# A minibinder for an AsnC family transcriptional regulator

A methionine on one of the target's helices sat at the heart of this site, with a leucine and a phenylalanine from nearby strands completing a hydrophobic patch. The target was an AsnC family transcriptional regulator, and the binder was a 65-residue miniprotein with three helices.

Target sequence: MSNQALAERVHTSPPTCLRRVKRLHDAGLIERQVAILNPQRMAEVIGHGLTAIVEITLDRQDTGALEMFEARVADDFSVQQCYRVSPGPDFCLVVHAKDMPDYQAITQRLFTSDANVRNVKAFFSVKRSKFGAELPLR

Starting binder: ESDQGLFFAQYLNRAGSKEELLRRVQQLLDFIESQYERGGFSEEEYEEAREELRQAAEEALKRFQ

Backbone model:
Amino acid sequence: MSNQALAERVHTSPPTCLRRVKRLHDAGLIERQVAILNPQRMAEVIGHGLTAIVEITLDRQDTGALEMFEARVADDFSVQQCYRVSPGPDFCLVVHAKDMPDYQAITQRLFTSDANVRNVKAFFSVKRSKFGAELPLR
Amino acid sequence: ESDQGLFFAQYLNRAGSKEELLRRVQQLLDFIESQYERGGFSEEEYEEAREELRQAAEEALKRFQ
């Protein structure tokens, strides 16, 4: 057995890895599995998109109003994340848009059309210095 | 240069022609107006955003001299 073959047997165990992932999934510990794309390489293929972090303040903030807003954004594929936050605004969203006209269309259909949305403040990402979903388990 | 000014410059620098650059400037102007109308900018932030866009546009136009 070569050193390379031994290292590969010790280092890689595909059936064992699959069983561990399956056990986590069956226990309800894995919500979803996704691929994280390389944005620079994707920009070479389909061009640059925009990531906006959007703060939303509602006029009415009762539980029903908050849940209605959450349901609306949950159905929109352009909204990648929605957080109900405190203090400050009511929600912080992460929105992906193709370009500025696409961003404006998203805001028109989600926020401008909603009479309960009082304020919309957007911050556009200029650099994604870190991106992850890992839990810091020790 | 502010991070907002950096975003404007990045967005304008993606333009491949002078015509596209001018369209992108208008798109950013439309965004600035919309953000002000929706309560996302104070009057001071609005004026700063317009000035930052003007500066980014002037710099980007040099590519097409």

All structures and outcomes here were computed, with nothing measured. Each round applied mutations to the running best and compared the variant with it.

In the starting model, the binder's F7, Y11, L28 and F31 gathered around the target's M100. Binder helix 1 also reached the target's H48 and V126, while helix 2 ran from the target's P101 and Q104 to the strand bearing V120, K121 and A122. From helix 3, the binder's E45 formed a salt bridge with the target's K121.

## The N-terminus and the loop after helix 2

Round 1 made E1M/G40Y in the binder. E1 had no lasting contact with the target, and G40, in the loop, only grazed the target's V120 and K121. Judged against the starting design, the variant's predicted hold was firmer, and it became the running best.

M1 stayed clear of the target, while Y40 packed against the target's N119 and V120 and made a backbone hydrogen bond to K121. The binder's Y11, F31 and R38 picked up the target's D99, Q104 and T112, respectively, but F31 left A122 and Q35 lost its contacts with the strand. The added ring may have helped by covering more surface, though the two mutations were not separated.

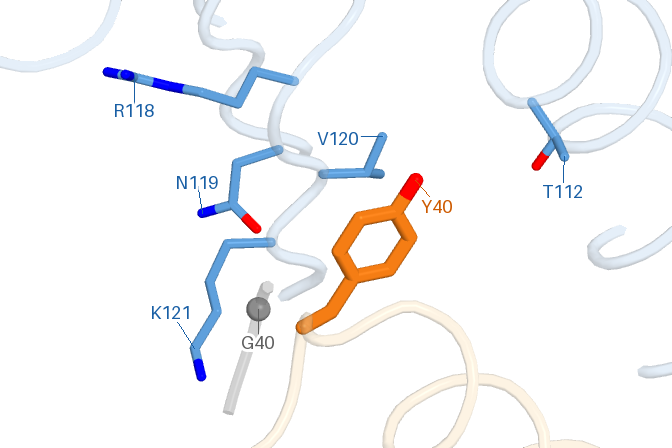
G40Y beside the target's N119, V120 and K121, with the old side chain in gray, the new one in orange and target residues in blue. Here and below, any dashes link polar atoms that lie close in one sampled model; the discussion ignores those that don't recur across predictions.

## The patch around the target's M100

Round 2 made F7W/L28V. The binder's F7 had rested on the target's L50, M100 and F124, and L28 on M100. According to the prediction, the variant bound far worse than the running best.

W7 kept the phenylalanine's partners and also reached the target's V126, but the binder's Q10 stopped packing there and V28 no longer touched the target. The larger ring may have crowded its neighbor, or the shorter valine may have left a gap beside M100.

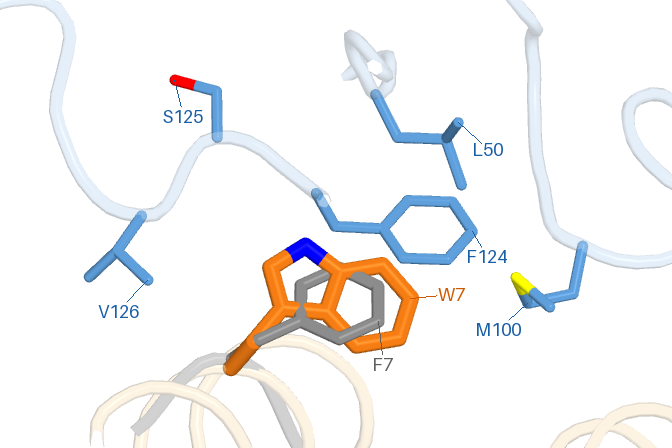
F7W among the target's L50, M100, F124 and V126.

Round 3 made F7H alone, changing the ring that lay on the target's L50, M100 and F124. This mutation was expected to lower affinity sharply.

The variant could not be placed on the target with confidence, so no new contacts could be read. Histidine is smaller and more polar than phenylalanine, and burying its nitrogens among hydrophobic side chains would probably be costly.

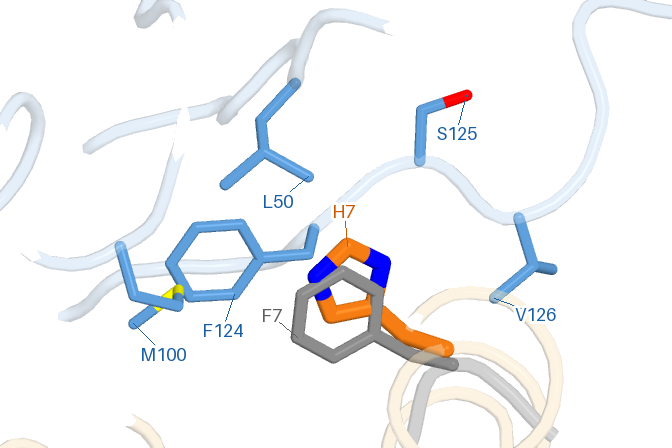
F7H laid onto the earlier design's pose, near the target's L50, M100 and F124.

Round 4 made Q27R in binder helix 2, where the glutamine had packed against the target's P101. Following this mutation, the modelled complex showed impaired binding.

R27 stayed on P101 and formed a salt bridge with the target's D99. New hydrogen bonds also ran from the binder's Y11 to D99 and from R38 to the target's T107. However, both Y11 and L28 lost their contacts with M100. The polar gains apparently did not repay the loss of hydrophobic packing at the center.

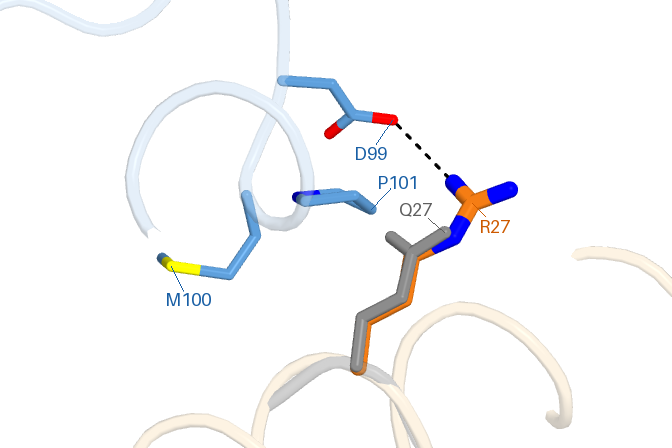
Q27R next to the target's D99, M100 and P101.

## The flanks of the site and the binder's outer surface

Round 5 made R38F/Y40M. In the running best, R38 hydrogen-bonded to the target's Q108 and T112 and packed on T112. Y40 lay against the target's N119 and V120, with a backbone hydrogen bond to K121. The predicted affinity was compromised.

F38 retained only the packing on T112, and M40 only that on V120. Both positions had given up polar contacts without finding new partners, but the cost could not be assigned to either one.

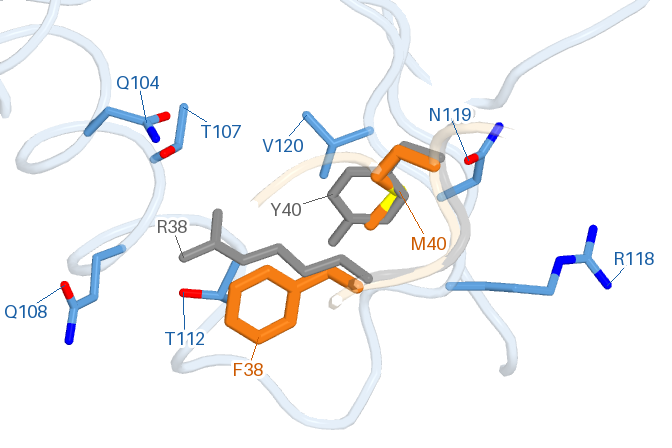
R38F and Y40M near the target's Q108, T112, N119 and V120.

Round 6 made Q10E in helix 1. The binder's Q10 had packed on the target's V126 and hydrogen-bonded to its backbone. Compared with the running best, the mutation produced looser binding in the model.

E10 hardly reached V126, and the hydrogen bond was gone. Glutamine's amide can donate a hydrogen bond to a backbone carbonyl, whereas a charged glutamate cannot, which plausibly explained the loss despite their similar shapes.

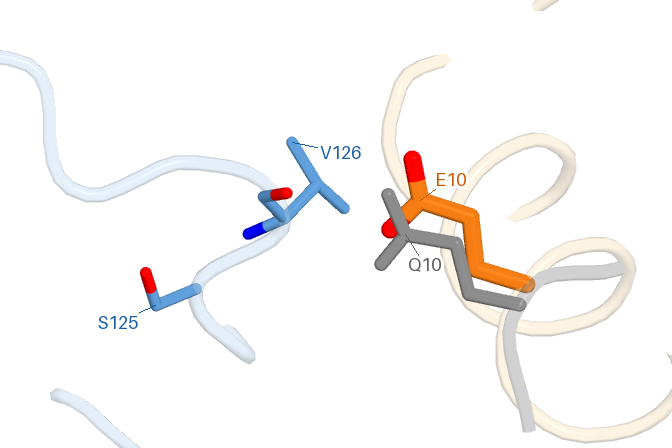
Q10E alongside the target's S125 and V126.

Round 7 made R14E/S34P. The binder's R14 had leaned on the target's H48 and hydrogen-bonded to the backbone of G49, while S34 just brushed the target's Q104. The variant's computed hold was far looser than that of the running best.

No reliable bound arrangement emerged. Proline lacks the backbone NH that a helix needs and may have distorted helix 2, but the charge reversal at position 14 could also have contributed.

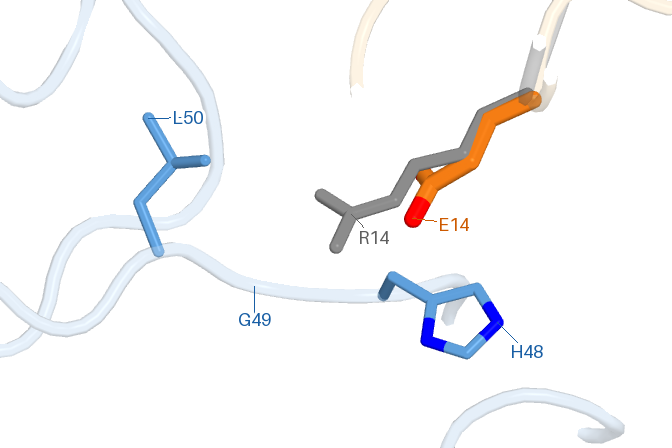
R14E near the target's H48, G49 and L50.

Round 8 made R63Q near the end of binder helix 3, where the arginine had no persistent target contact. According to the prediction, the variant bound about as well as the running best, and it was not carried forward.

Q63 was likewise away from the target, consistent with a position whose charge mattered little to the interface.

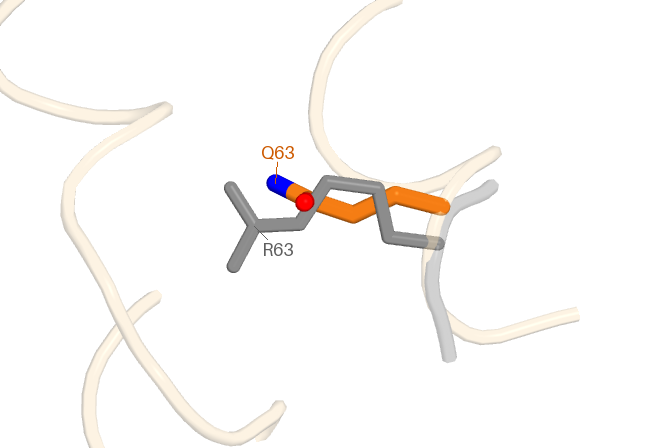
R63Q, with no target residue close enough to be drawn.

## The hydrophobic patch and the end of helix 2

Round 9 made F7L/S34R. The binder's F7 had sat on the target's L50, M100 and F124, and S34 at the fringe of Q104. The pair was expected to reduce affinity greatly.

Again the model found no dependable placement. Leucine is hydrophobic but lacks phenylalanine's broad, flat face, and arginine may have been too bulky at position 34. Every replacement of F7 had fared badly, although only histidine was tested alone.

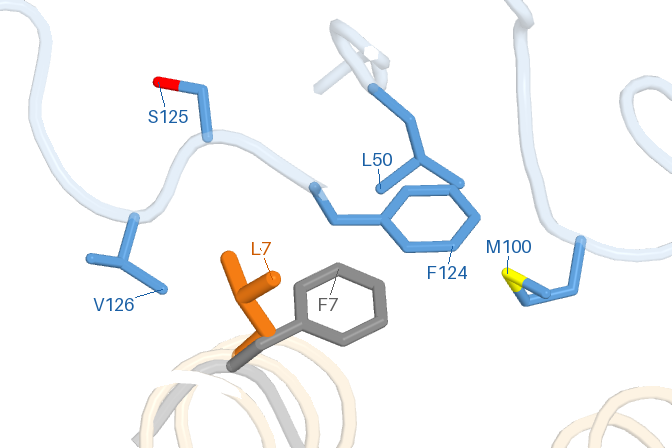
F7L laid onto the earlier design's pose, beside the target's L50, M100 and F124.

Round 10 made R38L. The binder's arginine had packed on the target's T112 and hydrogen-bonded to Q108 and T112. Following this mutation, the complex showed improved predicted binding, and the variant became the running best.

L38 kept the packing on T112 without the hydrogen bonds, so those bonds were evidently dispensable. Leucine favors helices and may have covered this surface without the cost of immobilizing a long, charged side chain. This also suggested that losing the arginine's hydrogen bonds was not enough to explain round 5.

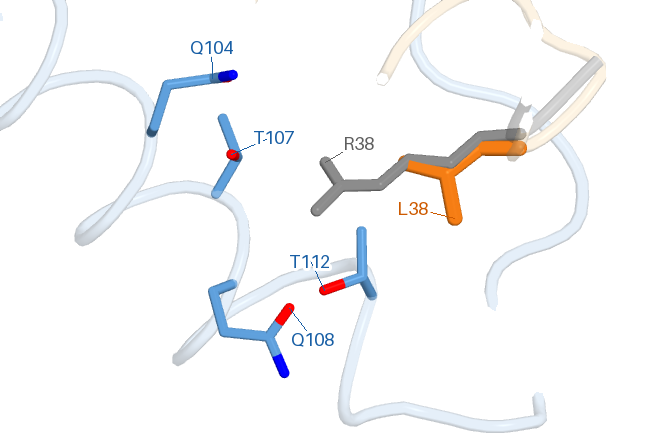
R38L facing the target's Q104, T107, Q108 and T112.

Round 11 made Y11H/R14E. The binder's Y11 had packed on the target's L50 and M100 and hydrogen-bonded to the M100 backbone, while R14 rested on H48. The predicted affinity was severely compromised.

H11 still touched M100 but lost L50 and the hydrogen bond, and the binder's F7 also came off M100. E14 remained against H48. The shorter histidine probably loosened the aromatic cluster, though R14E had now appeared in two poor variants and could not be cleared.

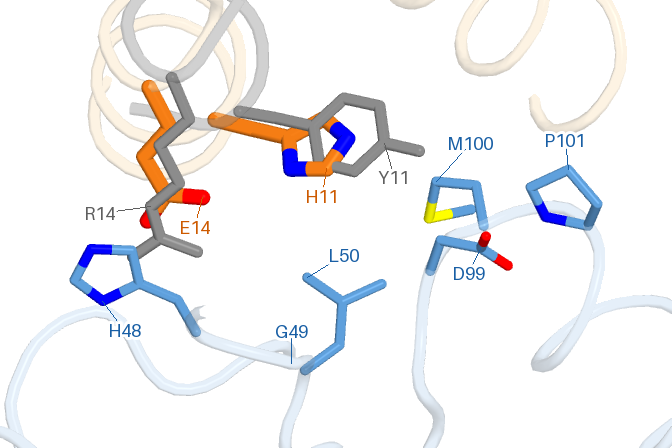
Y11H and R14E near the target's H48, L50 and M100.

## The target's strand and the edges of the interface

Round 12 made Y40G/R50K, restoring the loop glycine. Y40 had been packing on the target's T112, N119 and V120, with a backbone hydrogen bond to K121, while the binder's R50 had no steady contact. Compared with the running best, the pair produced tighter modelled binding and was carried forward.

G40 only skimmed V120 and K121, and K50 stayed off the target. The binder's F31 regained the target's A122, Q35 regained K121, and D30 made a backbone hydrogen bond to Q104. Meanwhile F31 and S34 lost their contacts with Q104, and L38 left T112. Removing the ring may have let helix 2 settle toward the strand. With L38 now present, the setting differed from round 1, and neither round isolated position 40.

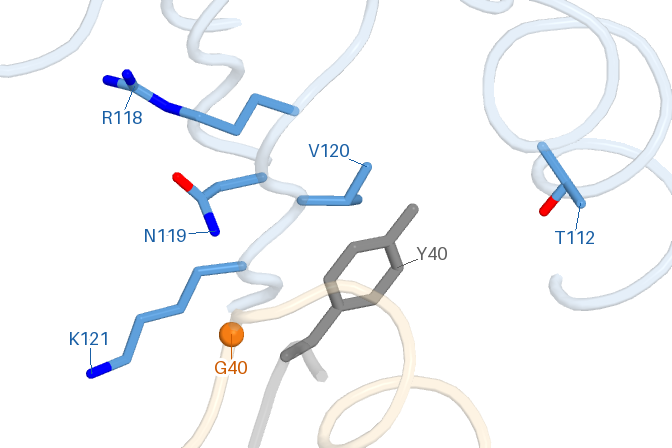
Y40G beside the target's T112, N119, V120 and K121.

Round 13 made D3N/E19A. The binder's D3 had only glancing contact with the target's V126, and E19 had no stable partner on the target. The variant's predicted hold was neither appreciably firmer nor looser, so the running best stood.

N3 still grazed V126 and A19 stayed clear, suggesting that neither acidic group had contributed much.

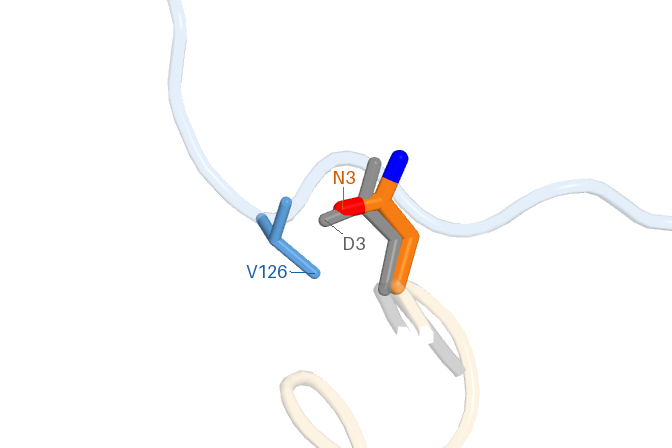
D3N near the target's V126.

Round 14 made Q27E/L38I. The binder's Q27 had packed on the target's P101, and L38 lay against V120, sharing a backbone-to-backbone hydrogen bond with it. According to the prediction, the variant bound far worse than the running best.

E27 stayed on P101, and I38 still packed on V120 but lost the hydrogen bond. The binder's S34 gained a hydrogen bond to the target's Q104, while Q35 lost its grip on K121 and A122. Isoleucine branches close to the backbone and may have shifted the helix end, while E27 put a negative charge near the target's D99. Either could have hurt.

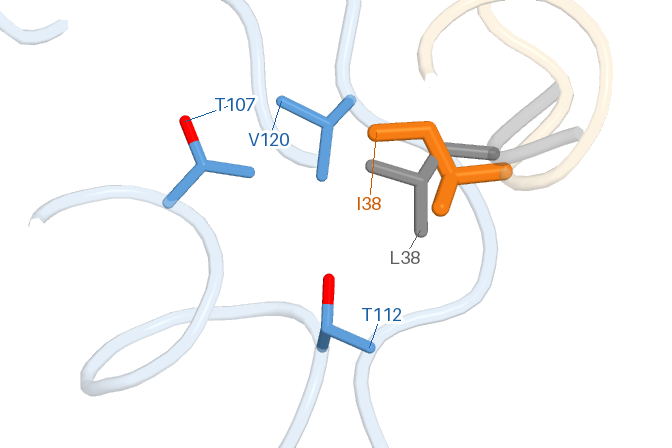
L38I near the target's T107, T112 and V120.

Round 15 made F41Y/S42D in the binder's loop, where neither residue had regular contact with the target. The pair was expected to leave affinity essentially intact and was not kept.

Y41 and D42 found no target partners either, so the added hydroxyl and charge presumably had little to act on.

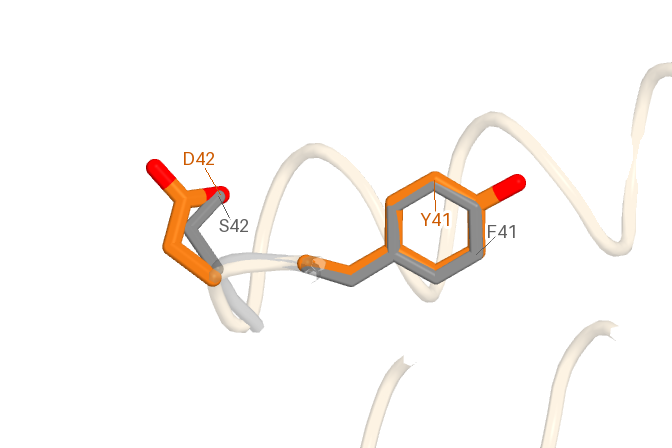
F41Y and S42D, with no target residue near enough to be drawn.

Round 16 made Q35R. The binder's Q35 had packed on the target's K121 and A122 and hydrogen-bonded to the A122 backbone. Following this mutation, the computed complex showed greatly impaired binding.

R35 kept the hydrogen bond and the packing on K121, but placed its positive charge close to that lysine. The binder's E45 lost its salt bridge with K121, and F31 came off A122. Charge repulsion was the likely cause.

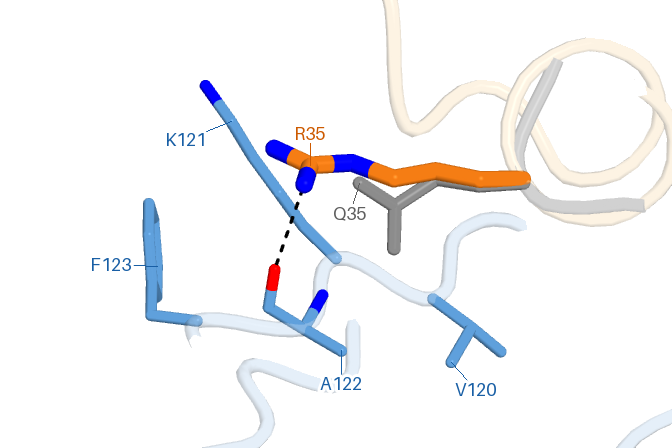
Q35R against the target's V120, K121 and A122.

## What this target wants from a binder

The best design overall came from round 12 and differed from the start by E1M/R38L/R50K. Its interface was modelled with confidence, and its predicted binding was far better than the starting design's.

Final binder: MSDQGLFFAQYLNRAGSKEELLRRVQQLLDFIESQYELGGFSEEEYEEAKEELRQAAEEALKRFQ

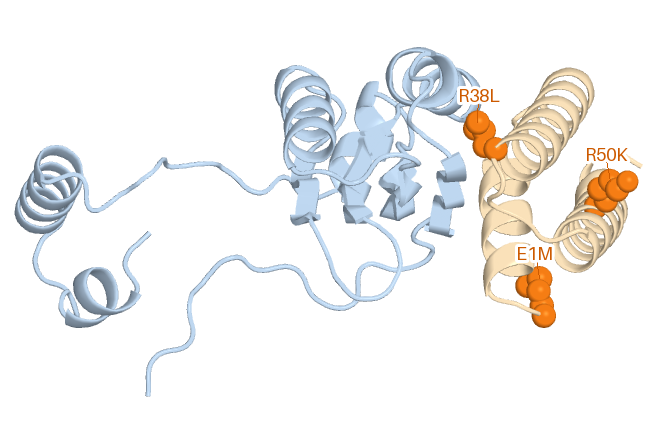
The whole final complex, with the target in pale blue, the binder in pale orange and the side chains that differ from the start as orange spheres.

The predictions favored a hydrophobic cluster on the target's L50, M100 and F124, supplied by the binder's F7, Y11, L28 and F31. Phenylalanine suited position 7, and tyrosine at 11 combined packing with a hydrogen bond to the target's backbone. F31 was never varied, so its role rested on contacts alone.

Around that cluster, they favored neutral glutamines: the binder's Q10 at the target's V126, Q27 on P101, and Q35 at A122, leaving the target's K121 free to pair with the binder's E45. Leucine was preferred to arginine at position 38, where it finally lay against the target's V120, and position 40 needed no large side chain in that setting.

The predictions disfavored histidine at binder position 7, a negative charge at 10, a positive charge at 35, and a salt bridge from 27 gained at the expense of M100 packing. Y11H, R14E, Q27E, L38I and proline or arginine at 34 also warranted caution, although each appeared only in paired mutations. The changes tried at peripheral positions 3, 19, 41, 42 and 63 made little predicted difference.